Mutating an antibody Fv against a bacterial DUF3144 domain-containing protein

The target is a bacterial DUF3144 domain-containing protein: MTHDDRDNETWLLDATDEIVSAKAEIGFAAMTSIQRVTYCLWVADYGMRNAGDLTTAIDLFASFMRDGHVAAKEAGLPHSAHMFSLSIADLEARYLGLFDGVVNEIRAV

The starting design, with heavy and light chains each numbered sequentially, is: VH: QVQLVQSGAEVKKPGASVKVSCKASGYTRRVLGLNWVRQAPGQGLEWMGEIIIPSGETYYDEKFQGRVTMTRDTSISTAYMELSRLRSDDTAVYYCARFTMTYNGITDYWGQGTTVTVSS VL: DIQMTQSPSFLSASVGDRVTITCRASQSISNRLAWYQQKPEKAPKRLIYKASNLLSGVPSRFSGSGSGTEFTLTISSLQPEDFATYYCQQHSLFSKTFGQGTKLEIK

A model of the two together, with the target as the first chain:
């Protein structure tokens, strides 16, 4: 058993490898609520870190805000649900500040 | 220090293919999207496409659709751009590039460029 | 496909001048526009993303403005190291078209 001391950015990248494979194999809708919220978080992370906005995130997975919100509520994840409830403009302004709280919440499950 | 190191110059004949590599030296798991851009001698910049490193998904500019293939091997931190059915107007310098956003802002990294010469 | 047209294609200016370069998109791109600087025999360097946001380490004399179809890059007081070619680029997942470039030379 490896103690999970990874920083949240590294953790998300590792989780993304698994989640992308799952999505390709069984489709988004068949994934668990934790997997679905993690995928939507990765889509947001891609946009913010590669473009500095969520334009390319929307291009990549148009429903990521809605689907992330639904999955977060289903999984009982209030910080994630709050983040995915924001407007695009508010999330763009706040994403880097919300990131750790959302990832910590997901990792605790 | 993060660097993108590209493979060396290539000389090709029309009709051949070229495969350019781009290796992230140092730790660069945060290379989420890797773009390929080329520049013919004396000409402007031309975006060829992007590969999303974690998923392997690719997006190509219309001009190159059908001739370009972008791949990656995450185990060796290396991405590839292959351009087939080369013609003389594919002579250019080919760059890979990535972007990184942190609390301190956005910082880009570019490879050193790979010169591809297509001549008969 | 979205076309990006820069003007002027060529600009001659003196150190200390205020310089403005314009980029026009063939259709609205909201604020999804970047500006790049390229010096001879060097890779391009992005200066601005999202129309007006400076990248890390870019001097404050550079600024960008605009939205929709018309955008400008301004250098408030030209320095010797600013003589280069400048490109605009619209950016989306599906297409990242560059303008044809503006070469800025010393007068």

All structures and outcomes described here are computed predictions rather than measurements.

Light F94H is predicted to impair binding relative to the starting design, which remains the baseline until another design outranks it. The phenylalanine, in CDR-L3, rests against target D59. Histidine keeps a flat ring but is smaller and more polar, so it may cover this surface less well, although the mutant cannot be placed reliably on the target.

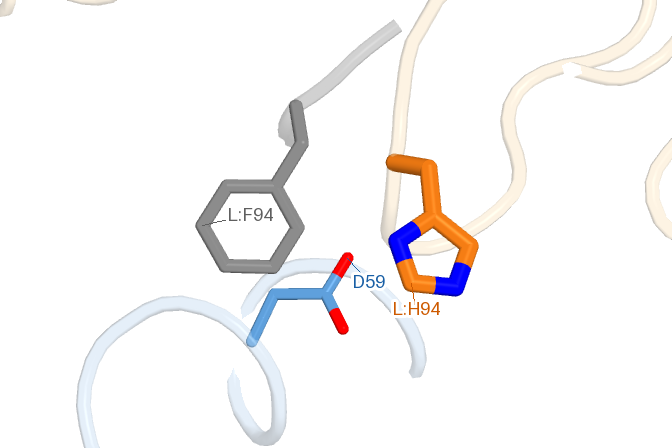
Light F94H beside target D59, overlaid on the baseline pose, with the old side chain gray, the new one orange and the target blue. Only one of the repeated predictions is pictured each time, with dashes for its possible hydrogen bonds; the text goes by what most predictions agree on, which may be fewer bonds.

When heavy R30S + light R32I is introduced, the modelled complex is much weaker. Heavy R30, in CDR-H1, lies against target L13 and forms a salt bridge with target E9, while light R32, in CDR-L1, meets target T55. Removing both positive charges plausibly costs attraction to this acidic surface, but the new contacts are uncertain and the two effects cannot be separated.

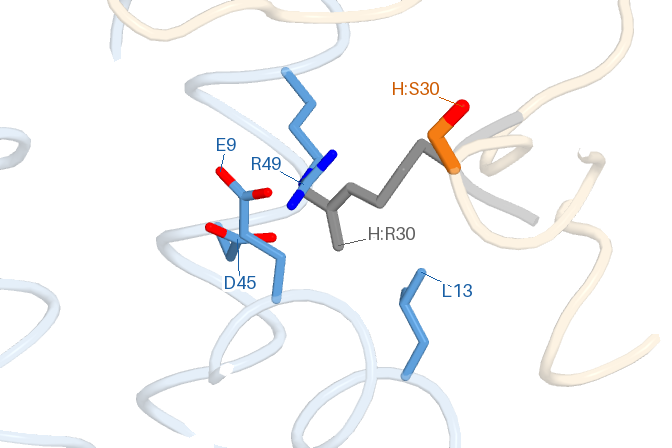
Heavy R30S with target E9, L13, D45 and R49.

Heavy Y103G + light F94L is expected to lower affinity sharply. Heavy Y103, in CDR-H3, leans on target L96 and hydrogen bonds to its backbone. Glycine has no side chain for either job, and leucine at light 94 removes the ring beside target D59. No dependable complex emerges, and either mutation could be responsible.

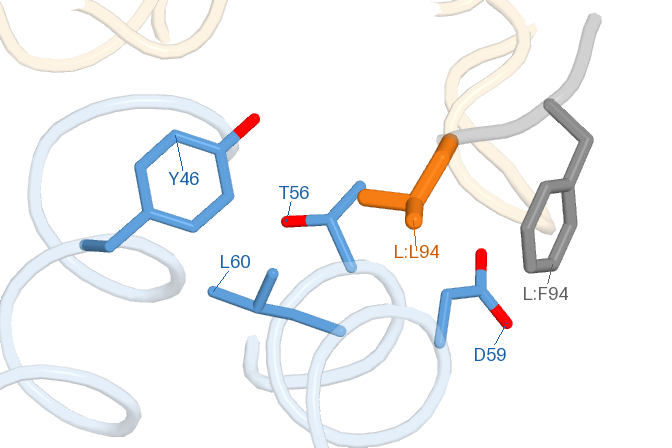
Light F94L overlaid on the baseline pose, with target Y46, T56, D59 and L60.

If heavy L32A + heavy I106N were made, the prediction is that binding would be severely compromised. Heavy L32 fits against target Y46 and R49, and heavy I106, in CDR-H3, covers target G52. One mutation shortens a hydrophobic side chain and the other makes one polar, so lost nonpolar contact is a reasonable inference, though the mutant's position is unresolved.

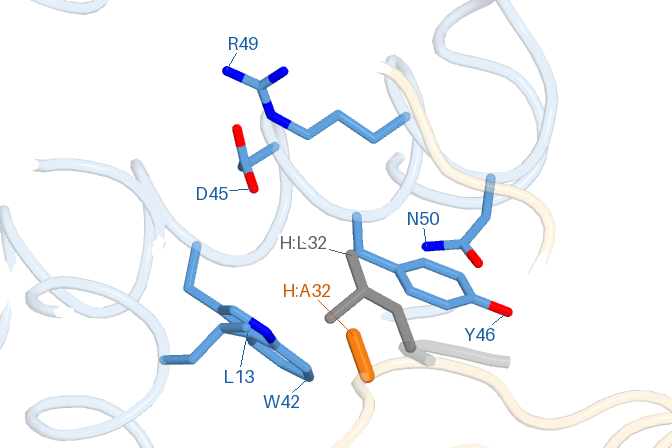
Heavy L32A with target L13, W42, D45, Y46, R49 and N50.

For heavy I52P, the model gives impaired binding. The isoleucine, in CDR-H2, sits in a hydrophobic patch made by target W42, Y46 and L60, of which proline reaches only Y46. The hydrogen bond from the backbone of heavy G33 to target N50 also disappears. Proline seems to fill the patch poorly, and its rigid backbone may disturb the neighboring loop.

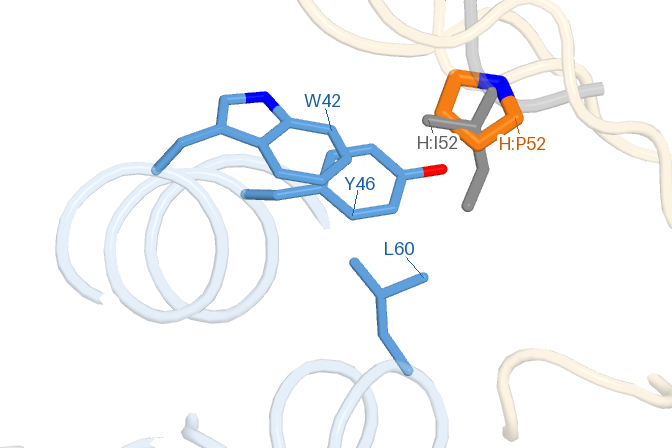
Heavy I52P with target W42, Y46 and L60.

With heavy E57M, the predicted complex is much weaker. This CDR-H2 glutamate only grazes target W42 and L60, and the methionine design has no well-defined binding arrangement. Such light contact does not explain so large a loss.

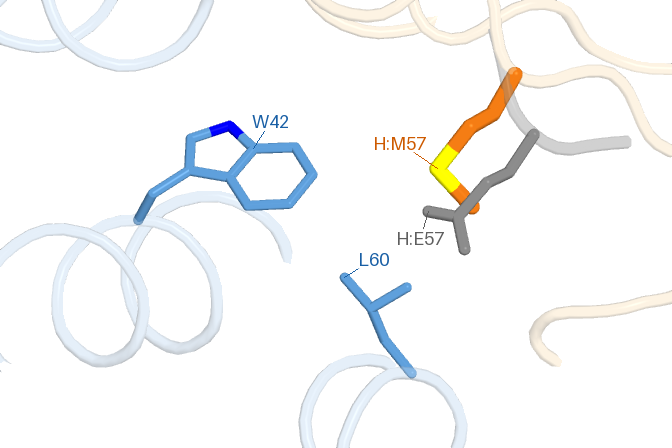
Heavy E57M with target W42 and L60.

Heavy I52W is expected to lower affinity greatly. Tryptophan is hydrophobic, like the target W42, Y46 and L60 patch, but much bulkier than isoleucine, and no convincing fit is found. Together with the proline result, this suggests that shape matters here as well as hydrophobicity.

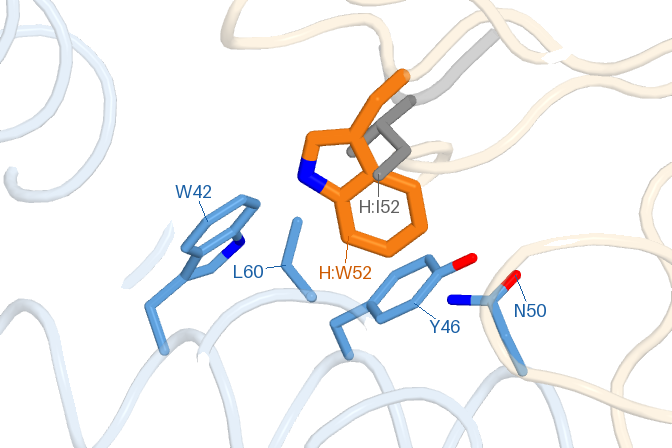
Heavy I52W overlaid on the baseline pose, with target W42, Y46, N50 and L60.

Were light F94R made, binding would be expected to suffer badly. Arginine could in principle pair with target D59, where phenylalanine rests, but no trustworthy structure supports such a bridge. As with histidine, the more polar side chain appears to be a poor substitute for the nonpolar ring.

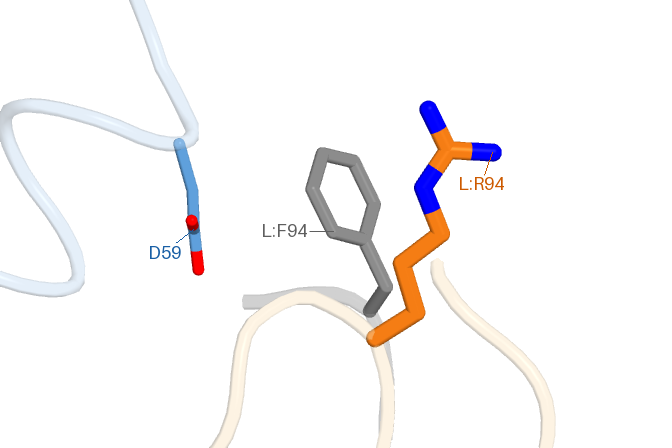
Light F94R with target D59.

For heavy F99Q, the model predicts greatly improved binding, and this design becomes the baseline. The CDR-H3 phenylalanine presses on target N50, whereas glutamine only brushes target R49 and N50. Elsewhere, heavy E57 gains contact with target V20 and heavy M101 with target G52, while light L93 leaves target T56. Taking a bulky ring away from a polar spot may let the surrounding loops settle better.

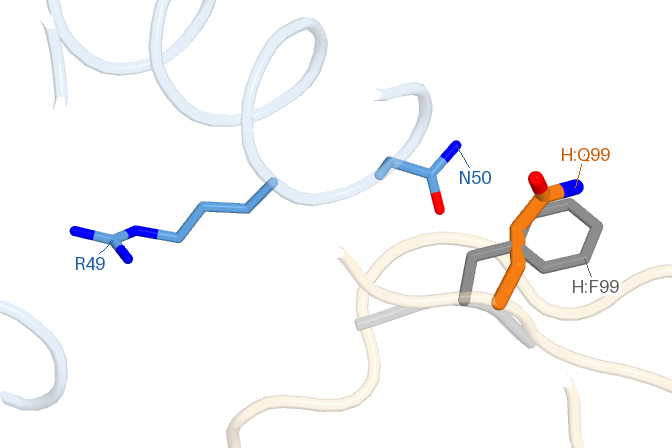
Heavy F99Q with target R49 and N50.

When heavy R30K + light R32E is introduced, the computed complex is much weaker. In the new baseline, heavy R30 forms salt bridges with target D7 and E9, and light R32 with target D59. Lysine keeps the charge but lacks arginine's broad hydrogen-bonding group, and glutamate would put like charges together. Either could contribute, and the mutant's contacts remain uncertain.

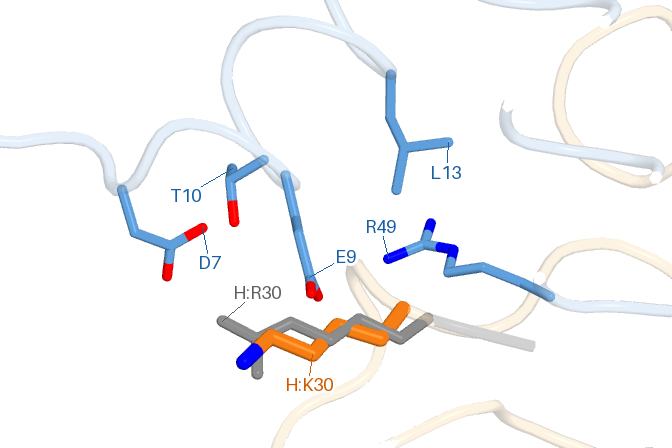
Heavy R30K with target D7, E9, T10, L13 and R49.

Light L93M is expected to lower affinity substantially. Both CDR-L3 residues touch target D59 and L60 and hydrogen bond to D59 through their backbone, but methionine trades target Y46 for T56. Heavy T100 and M101 gain backbone hydrogen bonds to target R49, while heavy R30, L32 and E57 lose their respective contacts with target D7, N50 and V20. The branched leucine may hold the whole interface in a better register.

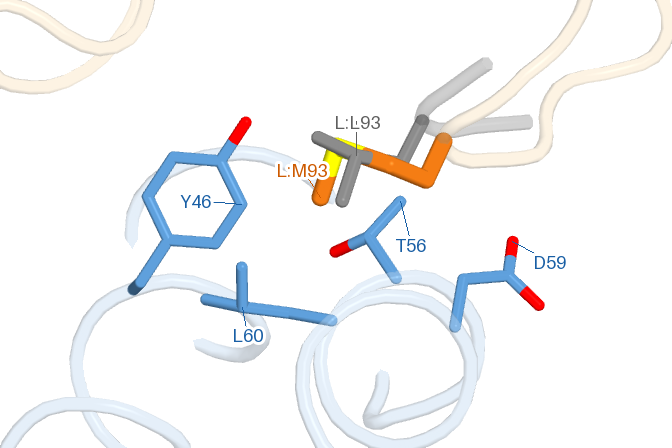
Light L93M with target Y46, T56, D59 and L60.

If light R32L were made, predicted binding would be heavily compromised. The arginine lies against target T55 and pairs with target D59. Leucine cannot form that salt bridge, and its design has no reliable placement. This single mutation shows that light R32 matters in its own right, probably through its charge, which isoleucine and glutamate also fail to preserve.

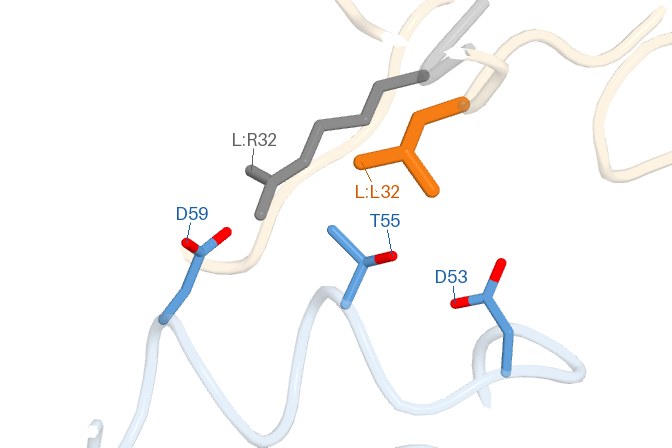
Light R32L with target D53, T55 and D59.

For heavy R30S + heavy G33I, the model gives strongly impaired binding. Serine cannot keep the salt bridges to target D7 and E9. Isoleucine adds bulk where the glycine backbone approaches target N50 closely enough to hydrogen bond. Both are plausible costs, but the complex is too uncertain to tell them apart.

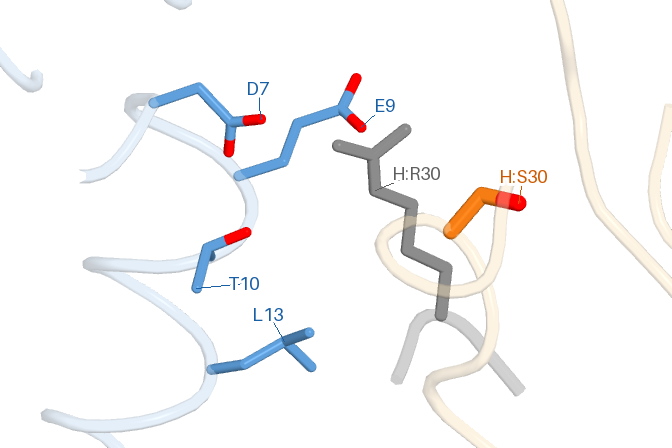
Heavy R30S with target D7, E9, T10 and L13.

When heavy R29N is introduced, the modelled complex is weaker. The CDR-H1 arginine forms a salt bridge with target D14, while asparagine makes no lasting contact. Heavy R30 switches to target D14 and gives up target D7 and E9, which suggests that one arginine cannot serve this whole acidic stretch.

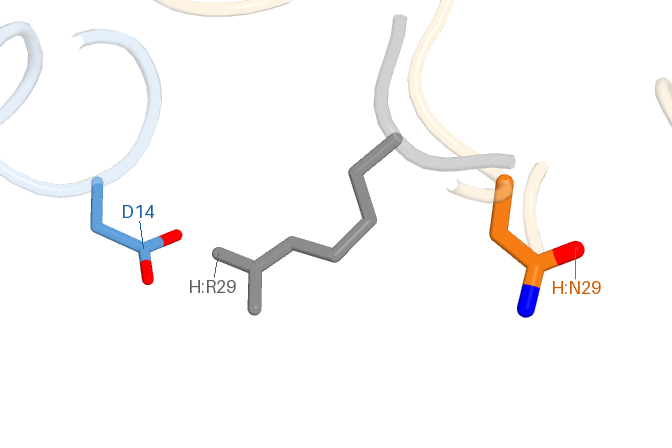
Heavy R29N with target D14.

Light S92N is expected to lower affinity sharply. At this CDR-L3 position, serine and asparagine both merely skim target T56 and D59. Heavy E57 loses its contact with target V20, but the contacts offer little explanation for the size of the drop.

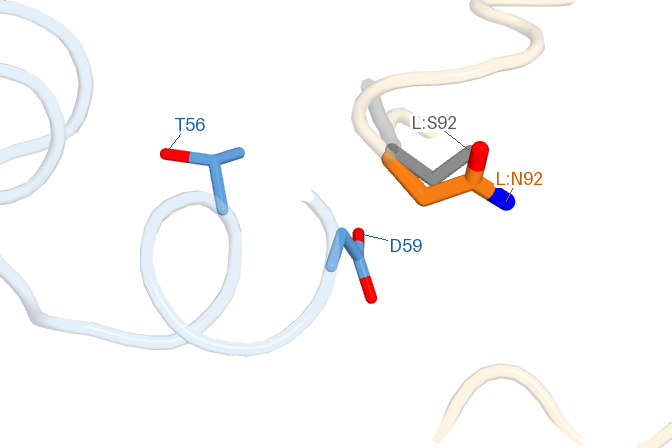
Light S92N with target T56 and D59.

If heavy L32R were made, binding would be expected to improve, so it joins heavy F99Q in the baseline. Arginine keeps leucine's contacts with target Y46, R49 and N50, extends to target E9, L13 and W42, and forms salt bridges with target E9 and D45. Its long stem seems to stand in for leucine while its tip reaches the acids, apparently outweighing the nearby positive charge of target R49.

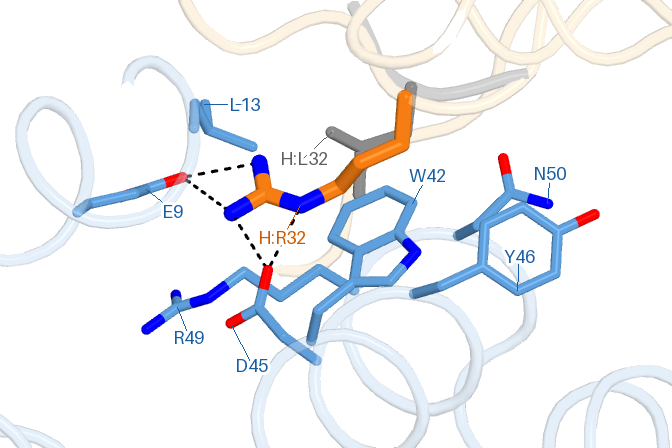
Heavy L32R with target E9, L13, W42, D45, Y46, R49 and N50.

For heavy S55R + light K50R, the model predicts severely impaired binding. Heavy R55, in CDR-H2, keeps target V20 and adds target W42. Light R50, in CDR-L2, retains lysine's salt bridge with target E92, and adds one with target D53 and a hydrogen bond to the target G52 backbone. However, heavy G33 loses its hydrogen bond to target N50, and heavy P54 and E57 part from target T16 and V20, respectively. One or both larger side chains may gain local contacts at the expense of overall fit.

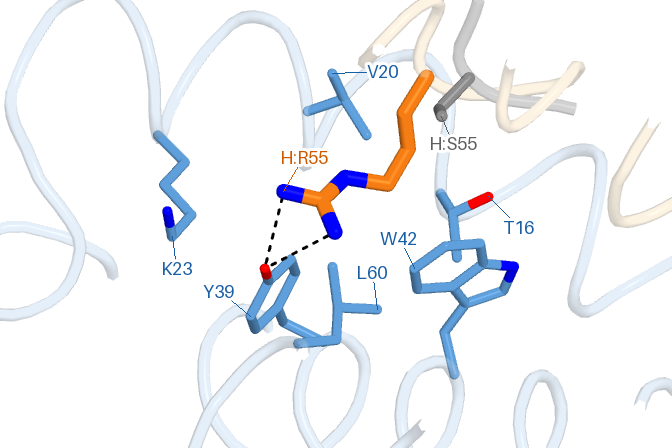
Heavy S55R with target T16, V20, K23, Y39, W42 and L60.

When heavy I106F + light H91N is introduced, the predicted complex is tighter, and both mutations are kept. Isoleucine covers only target G52, whereas phenylalanine spreads across target N50, A51 and G52, where small residues plausibly leave room for a flat ring. In CDR-L3, light N91 keeps histidine's faint contact with target A51 and also brushes target T56. Heavy Q99 loses the hydrogen bond and contact it has with target N50 in the baseline, and heavy M101 leaves target M48. Neither mutation is tested alone, so the gain belongs to the pair.

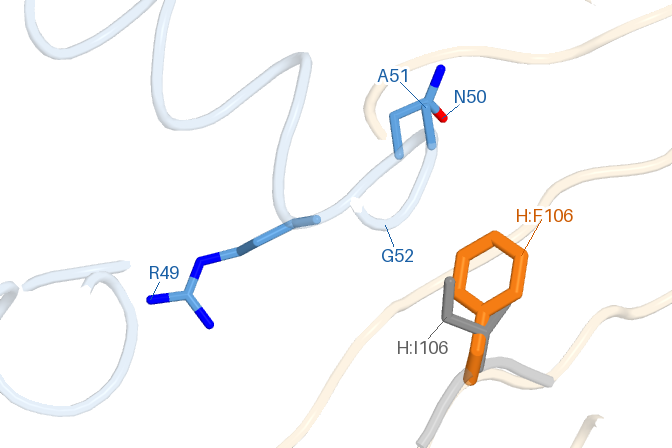
Heavy I106F with target R49, N50, A51 and G52.

The best design carries heavy L32R + heavy F99Q + heavy I106F + light H91N and is predicted to bind far better than the start, with a confidently modelled interface: VH: QVQLVQSGAEVKKPGASVKVSCKASGYTRRVRGLNWVRQAPGQGLEWMGEIIIPSGETYYDEKFQGRVTMTRDTSISTAYMELSRLRSDDTAVYYCARQTMTYNGFTDYWGQGTTVTVSS VL: DIQMTQSPSFLSASVGDRVTITCRASQSISNRLAWYQQKPEKAPKRLIYKASNLLSGVPSRFSGSGSGTEFTLTISSLQPEDFATYYCQQNSLFSKTFGQGTKLEIK

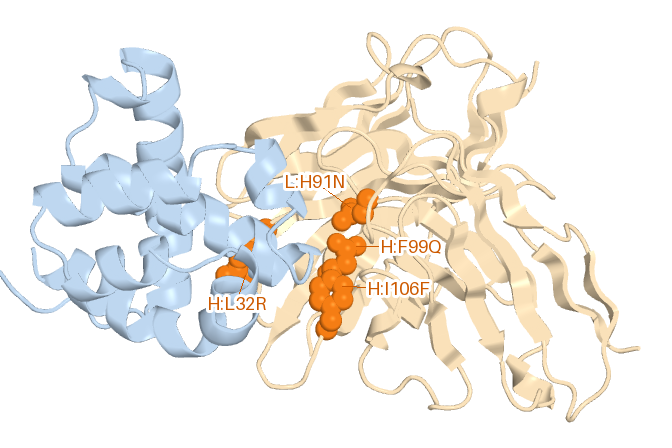
The final complex, with the target pale blue, the binder pale orange and the side chains that differ from the start as orange spheres.

The predictions favor arginines aimed at this target's acidic residues: heavy R29 at target D14, heavy R30 at target D7 and E9, heavy R32 at target E9 and D45, and light R32 at target D59. Around target W42, Y46 and L60, they favor medium-sized, branched hydrophobic side chains at heavy 52 and light 93, with phenylalanine alongside at light 94. Near target N50 to G52, they prefer glutamine to phenylalanine at heavy 99, and phenylalanine at heavy 106 together with asparagine at light 91. The best model also keeps hydrogen bonds from heavy G33, E50, M101 and Y103.

The predictions disfavor removing those arginines, putting proline or tryptophan at heavy 52, or assuming that lightly touching positions such as heavy 57 and light 92 are free to change. Added charge or bulk is expected to help only where it fits without unseating the rest of the interface.